# Antibody Fv mutations against a Hymenobacter thioredoxin

Target, a Hymenobacter thiol-disulfide isomerase/thioredoxin: MPVTKATDADFQQLLQDNEKVVVKYYADWCGNCRLFSPKFKRLAEAHEGIAFLDVNAETSPEARKLASVTNLPFFAVFRNGELVETVAASKEEAVASLISRLN

Starting Fv: VH: QVQLVQSGAEVKKPGASVKVSCKASGYTSKDFYLHWVRQAPGQGLEWIGYITFDEGEAYYNQKFKNRVTMTRDTSTSTAYMELSRLRSEDTAVYYCARDTVIEDPDVLVMDIWGQGTTLTVSS VL: DIQMTQSPSSLSASVGDRVTITCKASQSIYNGFNNILNWYQQKPGKAPKLLIYAASSLQSGVPSRFSGSGSGTDFTLTISPVQAEDFATYYCQQDLQMPLTFGAGTKLELK

Co-folded model of the target and the binder:
């Protein structure tokens, strides 16, 4: 599945429309976010049935608040619209472990 | 191997615009960042910005944001940087460079560079 | 923005010498896992060539006489022993955040 750009305008709807959601919070200046971008796309390709969202934490403050974002990149997993778990990480393995919480 | 081949030298007058191309070839996914960096004669290296090749999203050094536009054409694997309202201070060699993921340690590096495009802006 | 201060601006050395180039960042460039500091070599008329990444990791194909060290804000490139082909300008560069920034360069001249 392709990664979907989400903003405050559609973030809540995307959480409602999808049983399992993984969110990456980023900023354009963030070097670690750049490092993770291709890894996030690989994870999305490997996990059918899960919606993968990119959220710019500087321009979507309401979506940011739902996960209590701290350091970037930041990851959150949602099941049925509810926050399950988060991690601040730059390594693919940590995010893959987070995604497994949705099983 | 991945290579970046840039367009040829340009001579422009002040006030004109220039568009430099950078063609990627080899075993390259479209999922990479392409950077533009310039070097004025006898000077150091200055980062201009990047474009995400697959998404076409650009982020510019604030110094250039009102004069630079970066685009790409995925069908030809070619990126472009256009610099407008040229001044003599824009005389430089312009490089494109792409990120490569290194997994141990886990970092991105700009290890693949184009050969450079010389721009001369003469008043 | 993160400023990179490189010294010296130039130096002369003989083949066989040990040379040291320093680079100081205006703030820590540690990303939580690695120091995001790269070293490049540039010869006249050529694009920069990556030598060292992550402060101390040697790029593939680069001779072991090149080494990098340091952490946080203070970094060093060492060339030992200097060879004739090492005549070039050397740049440090941080990649922790945009804008990416380079040191002003150190020109190594062989005698």
């Amino acid at each position: 599945m392709p990664v979907t750009k989400a903003t405050d305008a559609d973030f809540q709807q995307l959480l409602q429309d999808n049983e399992k959601v993984v969110v990456k919070y980023y900023a354009d200046w963030c070097g670690n976010c750049r490092l993770f971008s291709p890894k996030f796309k690989r994870l999305a390709e490997a996990h059918e049935g899960i919606a993968f969202l990119d959220v710019n934490a500087e321009t979507s403050p309401e979506a940011r608040k739902l996960a209590s974002v701290t350091n970037l990149p930041f990851f959150a997993v949602f099941r049925n619209g509810e926050l399950v778990e988060t991690v601040a990480a730059s390594k693919e393995e940590a995010v893959a472990s987070l995604i497994s919480r949705l099983n | 191997q991945v290579q970046l081949v840039q367009s040829g030298a340009e001579v422009k007058k002040p006030g004109a615009s220039v568009k430099v191309s950078c063609k990627a070839s080899g075993y390259t996914s479209k999922d990479f960042y392409l950077h533009w960096v310039r070097q004025a004669p006898g000077q150091g290296l200055e980062w201009i910005g990047y474009i995400t090749f697959d998404e076409g999203e650009a982020y510019y050094n604030q110094k250039f944001k009102n004069r630079v536009t970066m685009t790409r054409d995925t069908s030809t694997s070619t990126a472009y940087m256009e610099l407008s309202r040229l001044r003599s201070e824009d005389t430089a060699v312009y490089y494109c460079a792409r990120d490569t993921v290194i997994e141990d340690p886990d970092v991105l590096v700009m290890d693949i560079w184009g050969q450079g495009t010389t721009l001369t802006v003469s008043s | 923005d993160i400023q990179m201060t490189q010294s010296p601006s130039s130096l002369s050395a003989s083949v066989g010498d040990r040379v040291t180039i320093t680079c100081k960042a205006s703030q820590s460039i540690y990303n939580g896992f690695n120091n995001i500091l790269n070293w490049y070599q540039q010869k006249p008329g050529k694009a920069p060539k990556l030598l060292i990444y992550a402060a101390s990791s040697l790029q593939s194909g680069v001779p072991s006489r090149f080494s990098g060290s340091g952490s946080g804000t203070d970094f060093t490139l060492t060339i030992s022993p200097v060879q004739a082909e090492d005549f070039a300008t050397y740049y440090c560069q941080q990649d922790l955040q945009m804008p990416l920034t380079f040191g002003a360069g150190t020109k190594l001249e062989l005698k």

Antibody residues carry H: (heavy) or L: (light) and are numbered sequentially along each chain; target residues have no prefix. The site comprised the D28–C30 loop, a basic helical stretch from G31 to R42, and loop residues K5 and A89–K91. Initially, antibody carboxylates paired with K5, R34, K39 and K41, while the light chain hydrogen-bonded to W29, G31 and N32.

All structures and binding outcomes were computed, not measured.

## 1. L:F33Y

The L:F33Y variant was predicted to bind more strongly than the starting Fv and was carried forward. In CDR-L1, phenylalanine had rested against S90 and K91, whereas tyrosine touched only K91. Its hydroxyl may suit this polar loop, but the contacts did not explain the gain.

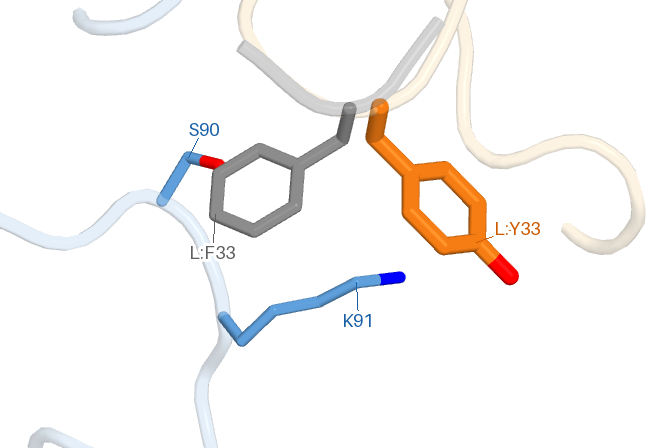
L:F33Y beside S90 and K91, with the old side chain gray, the new one orange and target residues blue. Throughout, dashed lines are the polar contacts of just the one model drawn; the text counts only contacts that most of the models share.

## 2. L:N31G

According to the model, L:N31G greatly decreased binding. This CDR-L1 asparagine had lain against N32, hydrogen-bonding through both backbone and side chain. With glycine, the complex could not be placed reliably, perhaps because the amide was gone and the loop more flexible.

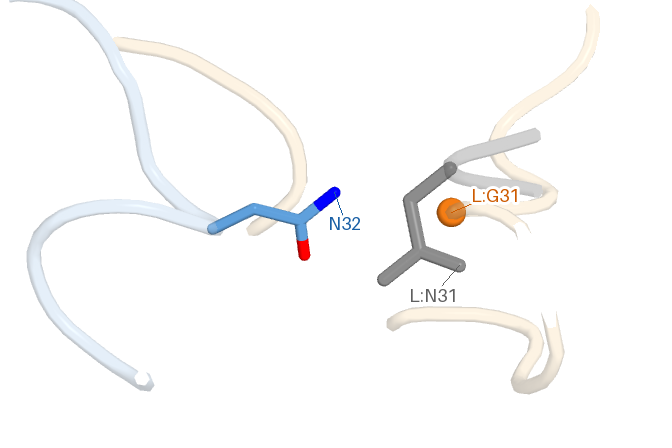
L:N31G beside target N32.

## 3. L:M98Y

The L:M98Y variant's predicted affinity fell sharply. Tyrosine kept this CDR-L3 position's backbone hydrogen bond to W29 and its packing against W29 and C30, and also reached G31 and R34. However, the H:D31–K41 and L:D95–R34 salt bridges and the L:N31–N32 backbone bond disappeared, suggesting that the rigid ring disturbed the wider fit.

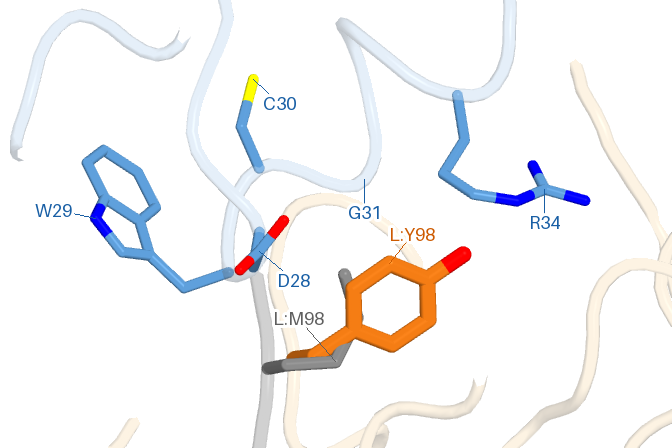
L:M98Y with target D28–G31 and R34.

## 4. H:D106L

The H:D106L variant was expected to bind far more weakly than the best design so far. The CDR-H3 aspartate had touched L35 and formed a salt bridge with K39. Leucine, which cannot pair with a lysine's charge, left the binding arrangement uncertain.

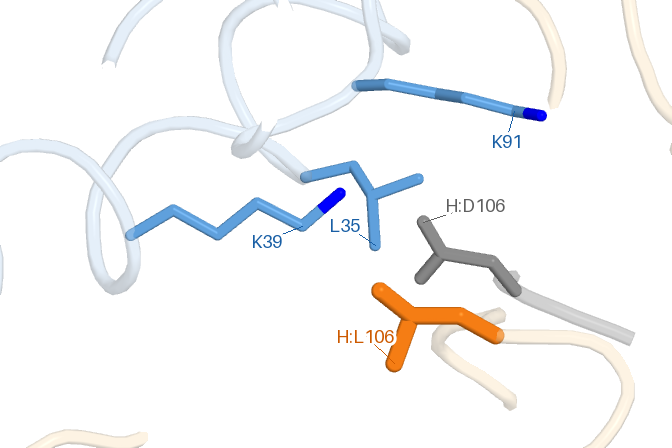
H:D106L with target L35, K39 and K91.

## 5. H:Y50W/H:V101I

In the model, H:Y50W/H:V101I increased binding, and both mutations were kept. In CDR-H2, H:W50 exchanged tyrosine's hydrogen bond to the D28 backbone for packing against R34. In CDR-H3, H:I101 reached P38, where the shorter valine had made no lasting contact. The new packing may have outweighed the lost H:Y59–W29 and H:D106–L35 contacts, though neither mutation was tested alone.

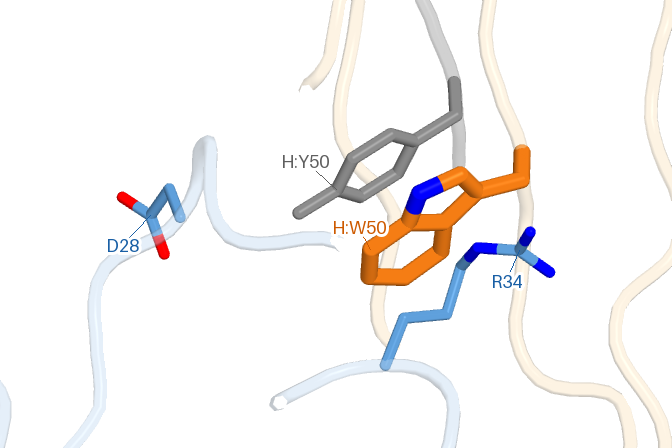
H:Y50W with target D28 and R34.

## 6. H:D99T

The H:D99T variant's computed affinity dropped steeply. The CDR-H3 aspartate had formed a salt bridge with R34, while the neutral threonine made no consistent target contact. R34 apparently needed this carboxylate in addition to L:D95.

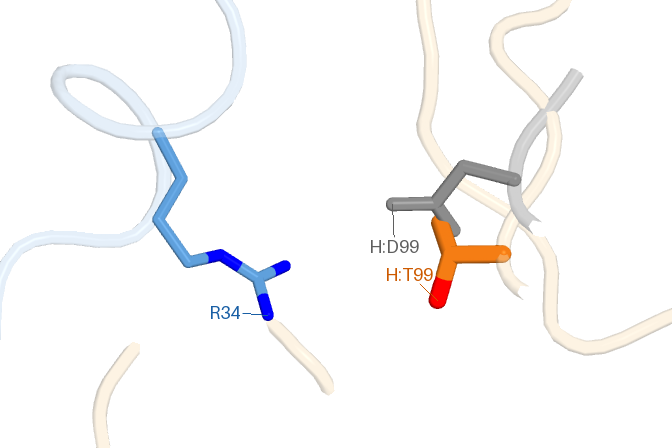
H:D99T beside target R34.

## 7. L:M98W

The L:M98W variant was predicted to bind much more weakly than the best design so far. Methionine had fitted against W29, C30 and R34 while bonding to the W29 backbone. Tryptophan gave no dependable complex. As with tyrosine, a bulky ring probably could not substitute for a slender, flexible chain.

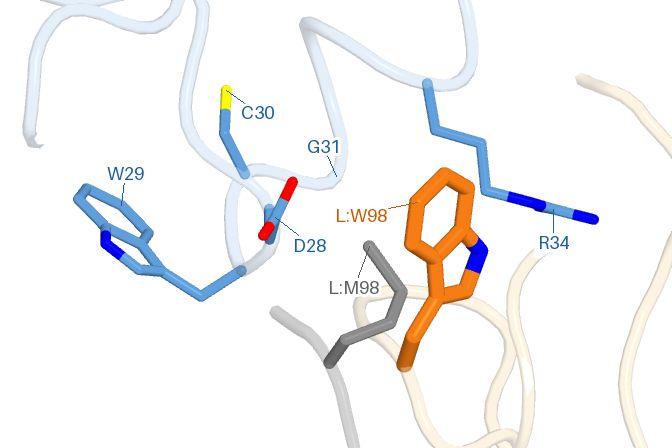
L:M98W with target D28–G31 and R34.

## 8. H:D106L/L:Q97N

According to the model, H:D106L/L:Q97N severely reduced binding. H:D106 had paired with K39, and L:Q97 in CDR-L3 had leaned on W29; afterwards, no reliable arrangement emerged. H:D106L had done similar damage alone, so the effect of L:Q97N remained unknown.

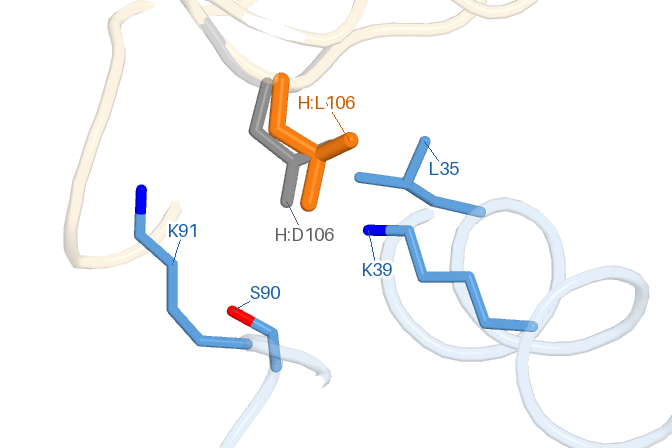
H:D106L with target L35, K39, S90 and K91.

## 9. H:Y33D/L:N31F

The H:Y33D/L:N31F variant's modelled affinity decreased greatly. H:Y33 in CDR-H1 had packed against R34 and hydrogen-bonded to its backbone, and aspartate did neither. L:F31 touched N32 and S90 but lacked asparagine's hydrogen bonds. A new H:I101–L35 contact did not compensate, and either mutation could have caused the decline.

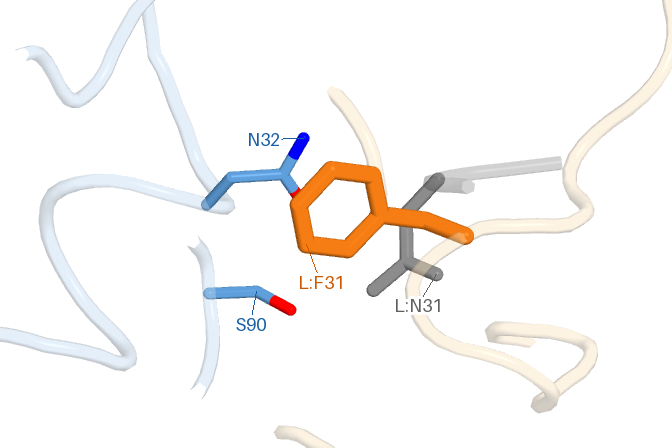
L:N31F with target N32 and S90.

## 10. L:Y33W

The L:Y33W variant was expected to bind more strongly than the best design so far, and replaced it. Tyrosine had touched only K91, whereas tryptophan spread across A89, S90 and K91. The broader ring probably helped by covering more of this loop.

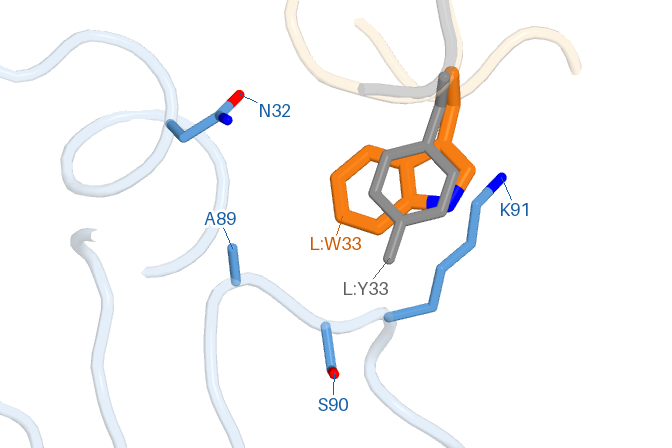
L:Y33W with target N32 and A89–K91.

## 11. L:Q97I

In the model, L:Q97I left binding essentially unaffected and was not adopted. Isoleucine lay against W29 as glutamine had, suggesting that the amide was dispensable. Elsewhere, H:D31–P38 packing and an H:H35–R34 hydrogen bond appeared, while H:Y33 lost its bond to the R34 backbone and the H:W50–R34 and L:M98–C30 contacts lapsed.

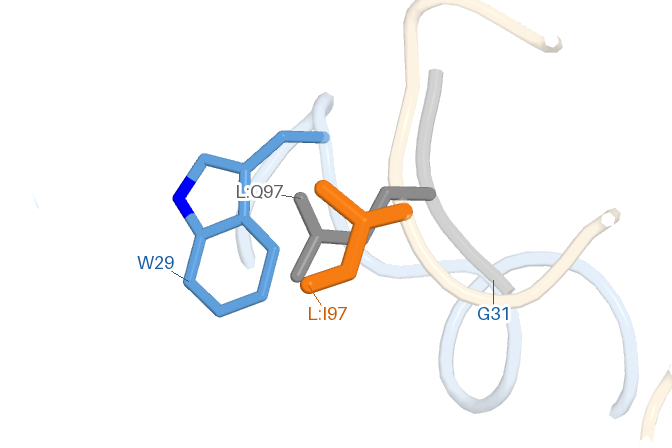
L:Q97I with target W29 and G31.

## 12. H:V107L

The H:V107L variant's predicted affinity fell substantially. This CDR-H3 valine had only grazed L35; leucine packed against it, and H:D106 gained packing with K39. However, the H:E103–R42 salt bridge, H:Y33's bond to the R34 backbone and H:W50–R34 packing were lost. The longer side chain may have shifted the loop, although the last two losses had been tolerated in variant 11.

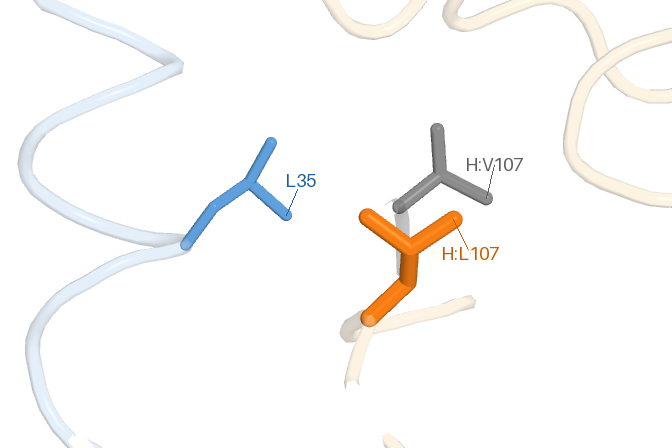
H:V107L beside target L35.

## 13. H:D54S/H:D106G

The H:D54S/H:D106G variant was predicted to bind far more weakly than the best design so far. H:D54 in CDR-H2 had paired with K41, while H:D106 had paired with K39 and touched L35. The new complex could not be placed with confidence. Losing charge opposite the basic helix was a plausible cause, but the two mutations' effects could not be separated.

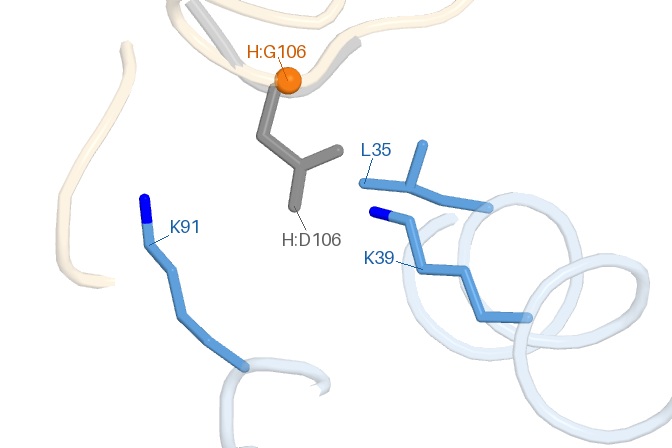
H:D106G, overlaid on the earlier design's pose, with target L35, K39 and K91.

## 14. H:Y33E

According to the model, H:Y33E greatly weakened binding. Glutamate still lay against R34 and added a salt bridge, but lost tyrosine's hydrogen bond to the R34 backbone. H:H35 gained a bond to R34, and L:M98 left C30. Charge pairing apparently could not replace the aromatic side chain's fit.

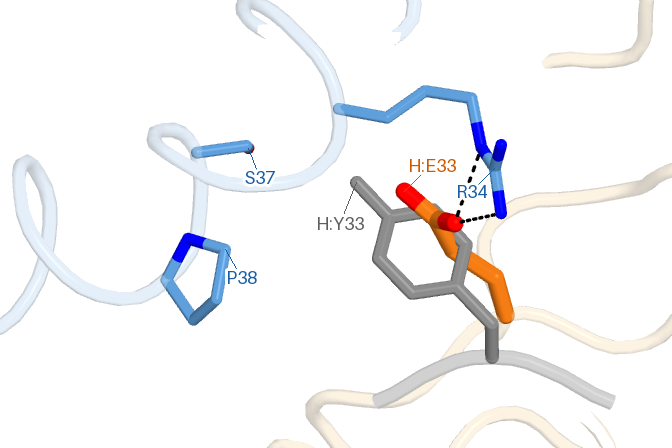
H:Y33E with target R34, S37 and P38.

## 15. L:W33Q

The L:W33Q variant's computed affinity decreased. Glutamine hydrogen-bonded to S90 but packed only against K91, where tryptophan had covered A89–K91. H:Y33's bond to the R34 backbone, the H:E103–R42 salt bridge and L:M98–C30 packing also disappeared. Broad coverage seemed worth more here than an added polar bond.

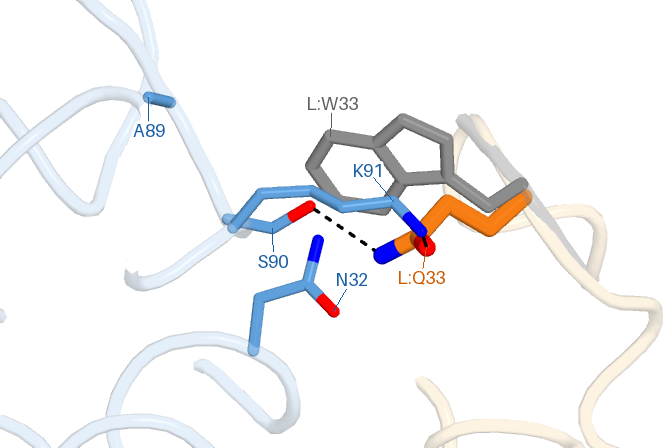
L:W33Q with target N32 and A89–K91.

## 16. H:Y33Q

The H:Y33Q variant was expected to bind much more weakly than the best design so far. Glutamine kept the bond to the R34 backbone, and both it and H:H35 gained hydrogen bonds to R34. Tyrosine's packing was lost, as was the H:E55–K41 salt bridge. Together with the acidic replacements, this suggested that the ring itself mattered.

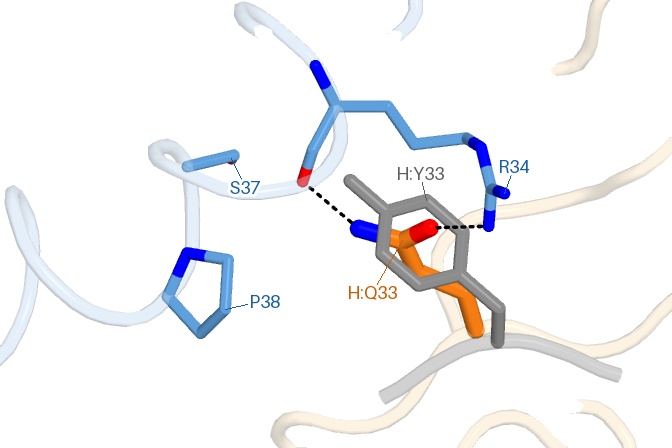
H:Y33Q with target R34, S37 and P38.

## Final design

The best design was variant 10, carrying H:Y50W/H:V101I/L:F33W relative to the starting Fv. Its predicted binding was far stronger than at the start, and its interface was modelled with confidence.

Final sequence: VH: QVQLVQSGAEVKKPGASVKVSCKASGYTSKDFYLHWVRQAPGQGLEWIGWITFDEGEAYYNQKFKNRVTMTRDTSTSTAYMELSRLRSEDTAVYYCARDTIIEDPDVLVMDIWGQGTTLTVSS VL: DIQMTQSPSSLSASVGDRVTITCKASQSIYNGWNNILNWYQQKPGKAPKLLIYAASSLQSGVPSRFSGSGSGTDFTLTISPVQAEDFATYYCQQDLQMPLTFGAGTKLELK

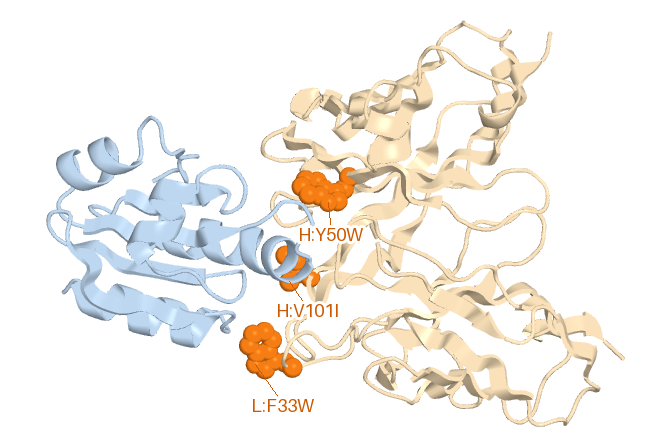
The whole final complex, with the target pale blue, the antibody pale orange and side chains that differ from the start as orange spheres.

## What this target wants from a binder

The predictions favored surrounding R34 with both charge and packing: carboxylates at H:D99 and L:D95, rings at H:Y33 and H:W50, and nonpolar chains at H:L108 and L:M98. They also favored acids opposite the other basic residues, most clearly H:D106 against K39. H:D54 and H:E55 paired with K41, H:E57 with K5 and H:E103 with R42, though none of these was tested alone. H:I101 supplied nonpolar contact with P38, its benefit seen only together with H:W50.

On the light chain, the predictions favored a broad aromatic at L:33 over A89–K91, a hydrogen-bonding asparagine at L:31 against N32, and flexible methionine at L:98, where CDR-L3 met the target backbone. L:97 accepted glutamine or isoleucine.

They argued against neutralizing H:D99 or H:D106, replacing the H:33 or L:33 rings with smaller polar chains, and adding bulk at L:98 or H:107. An extra local contact was often no gain when established interactions were lost with it.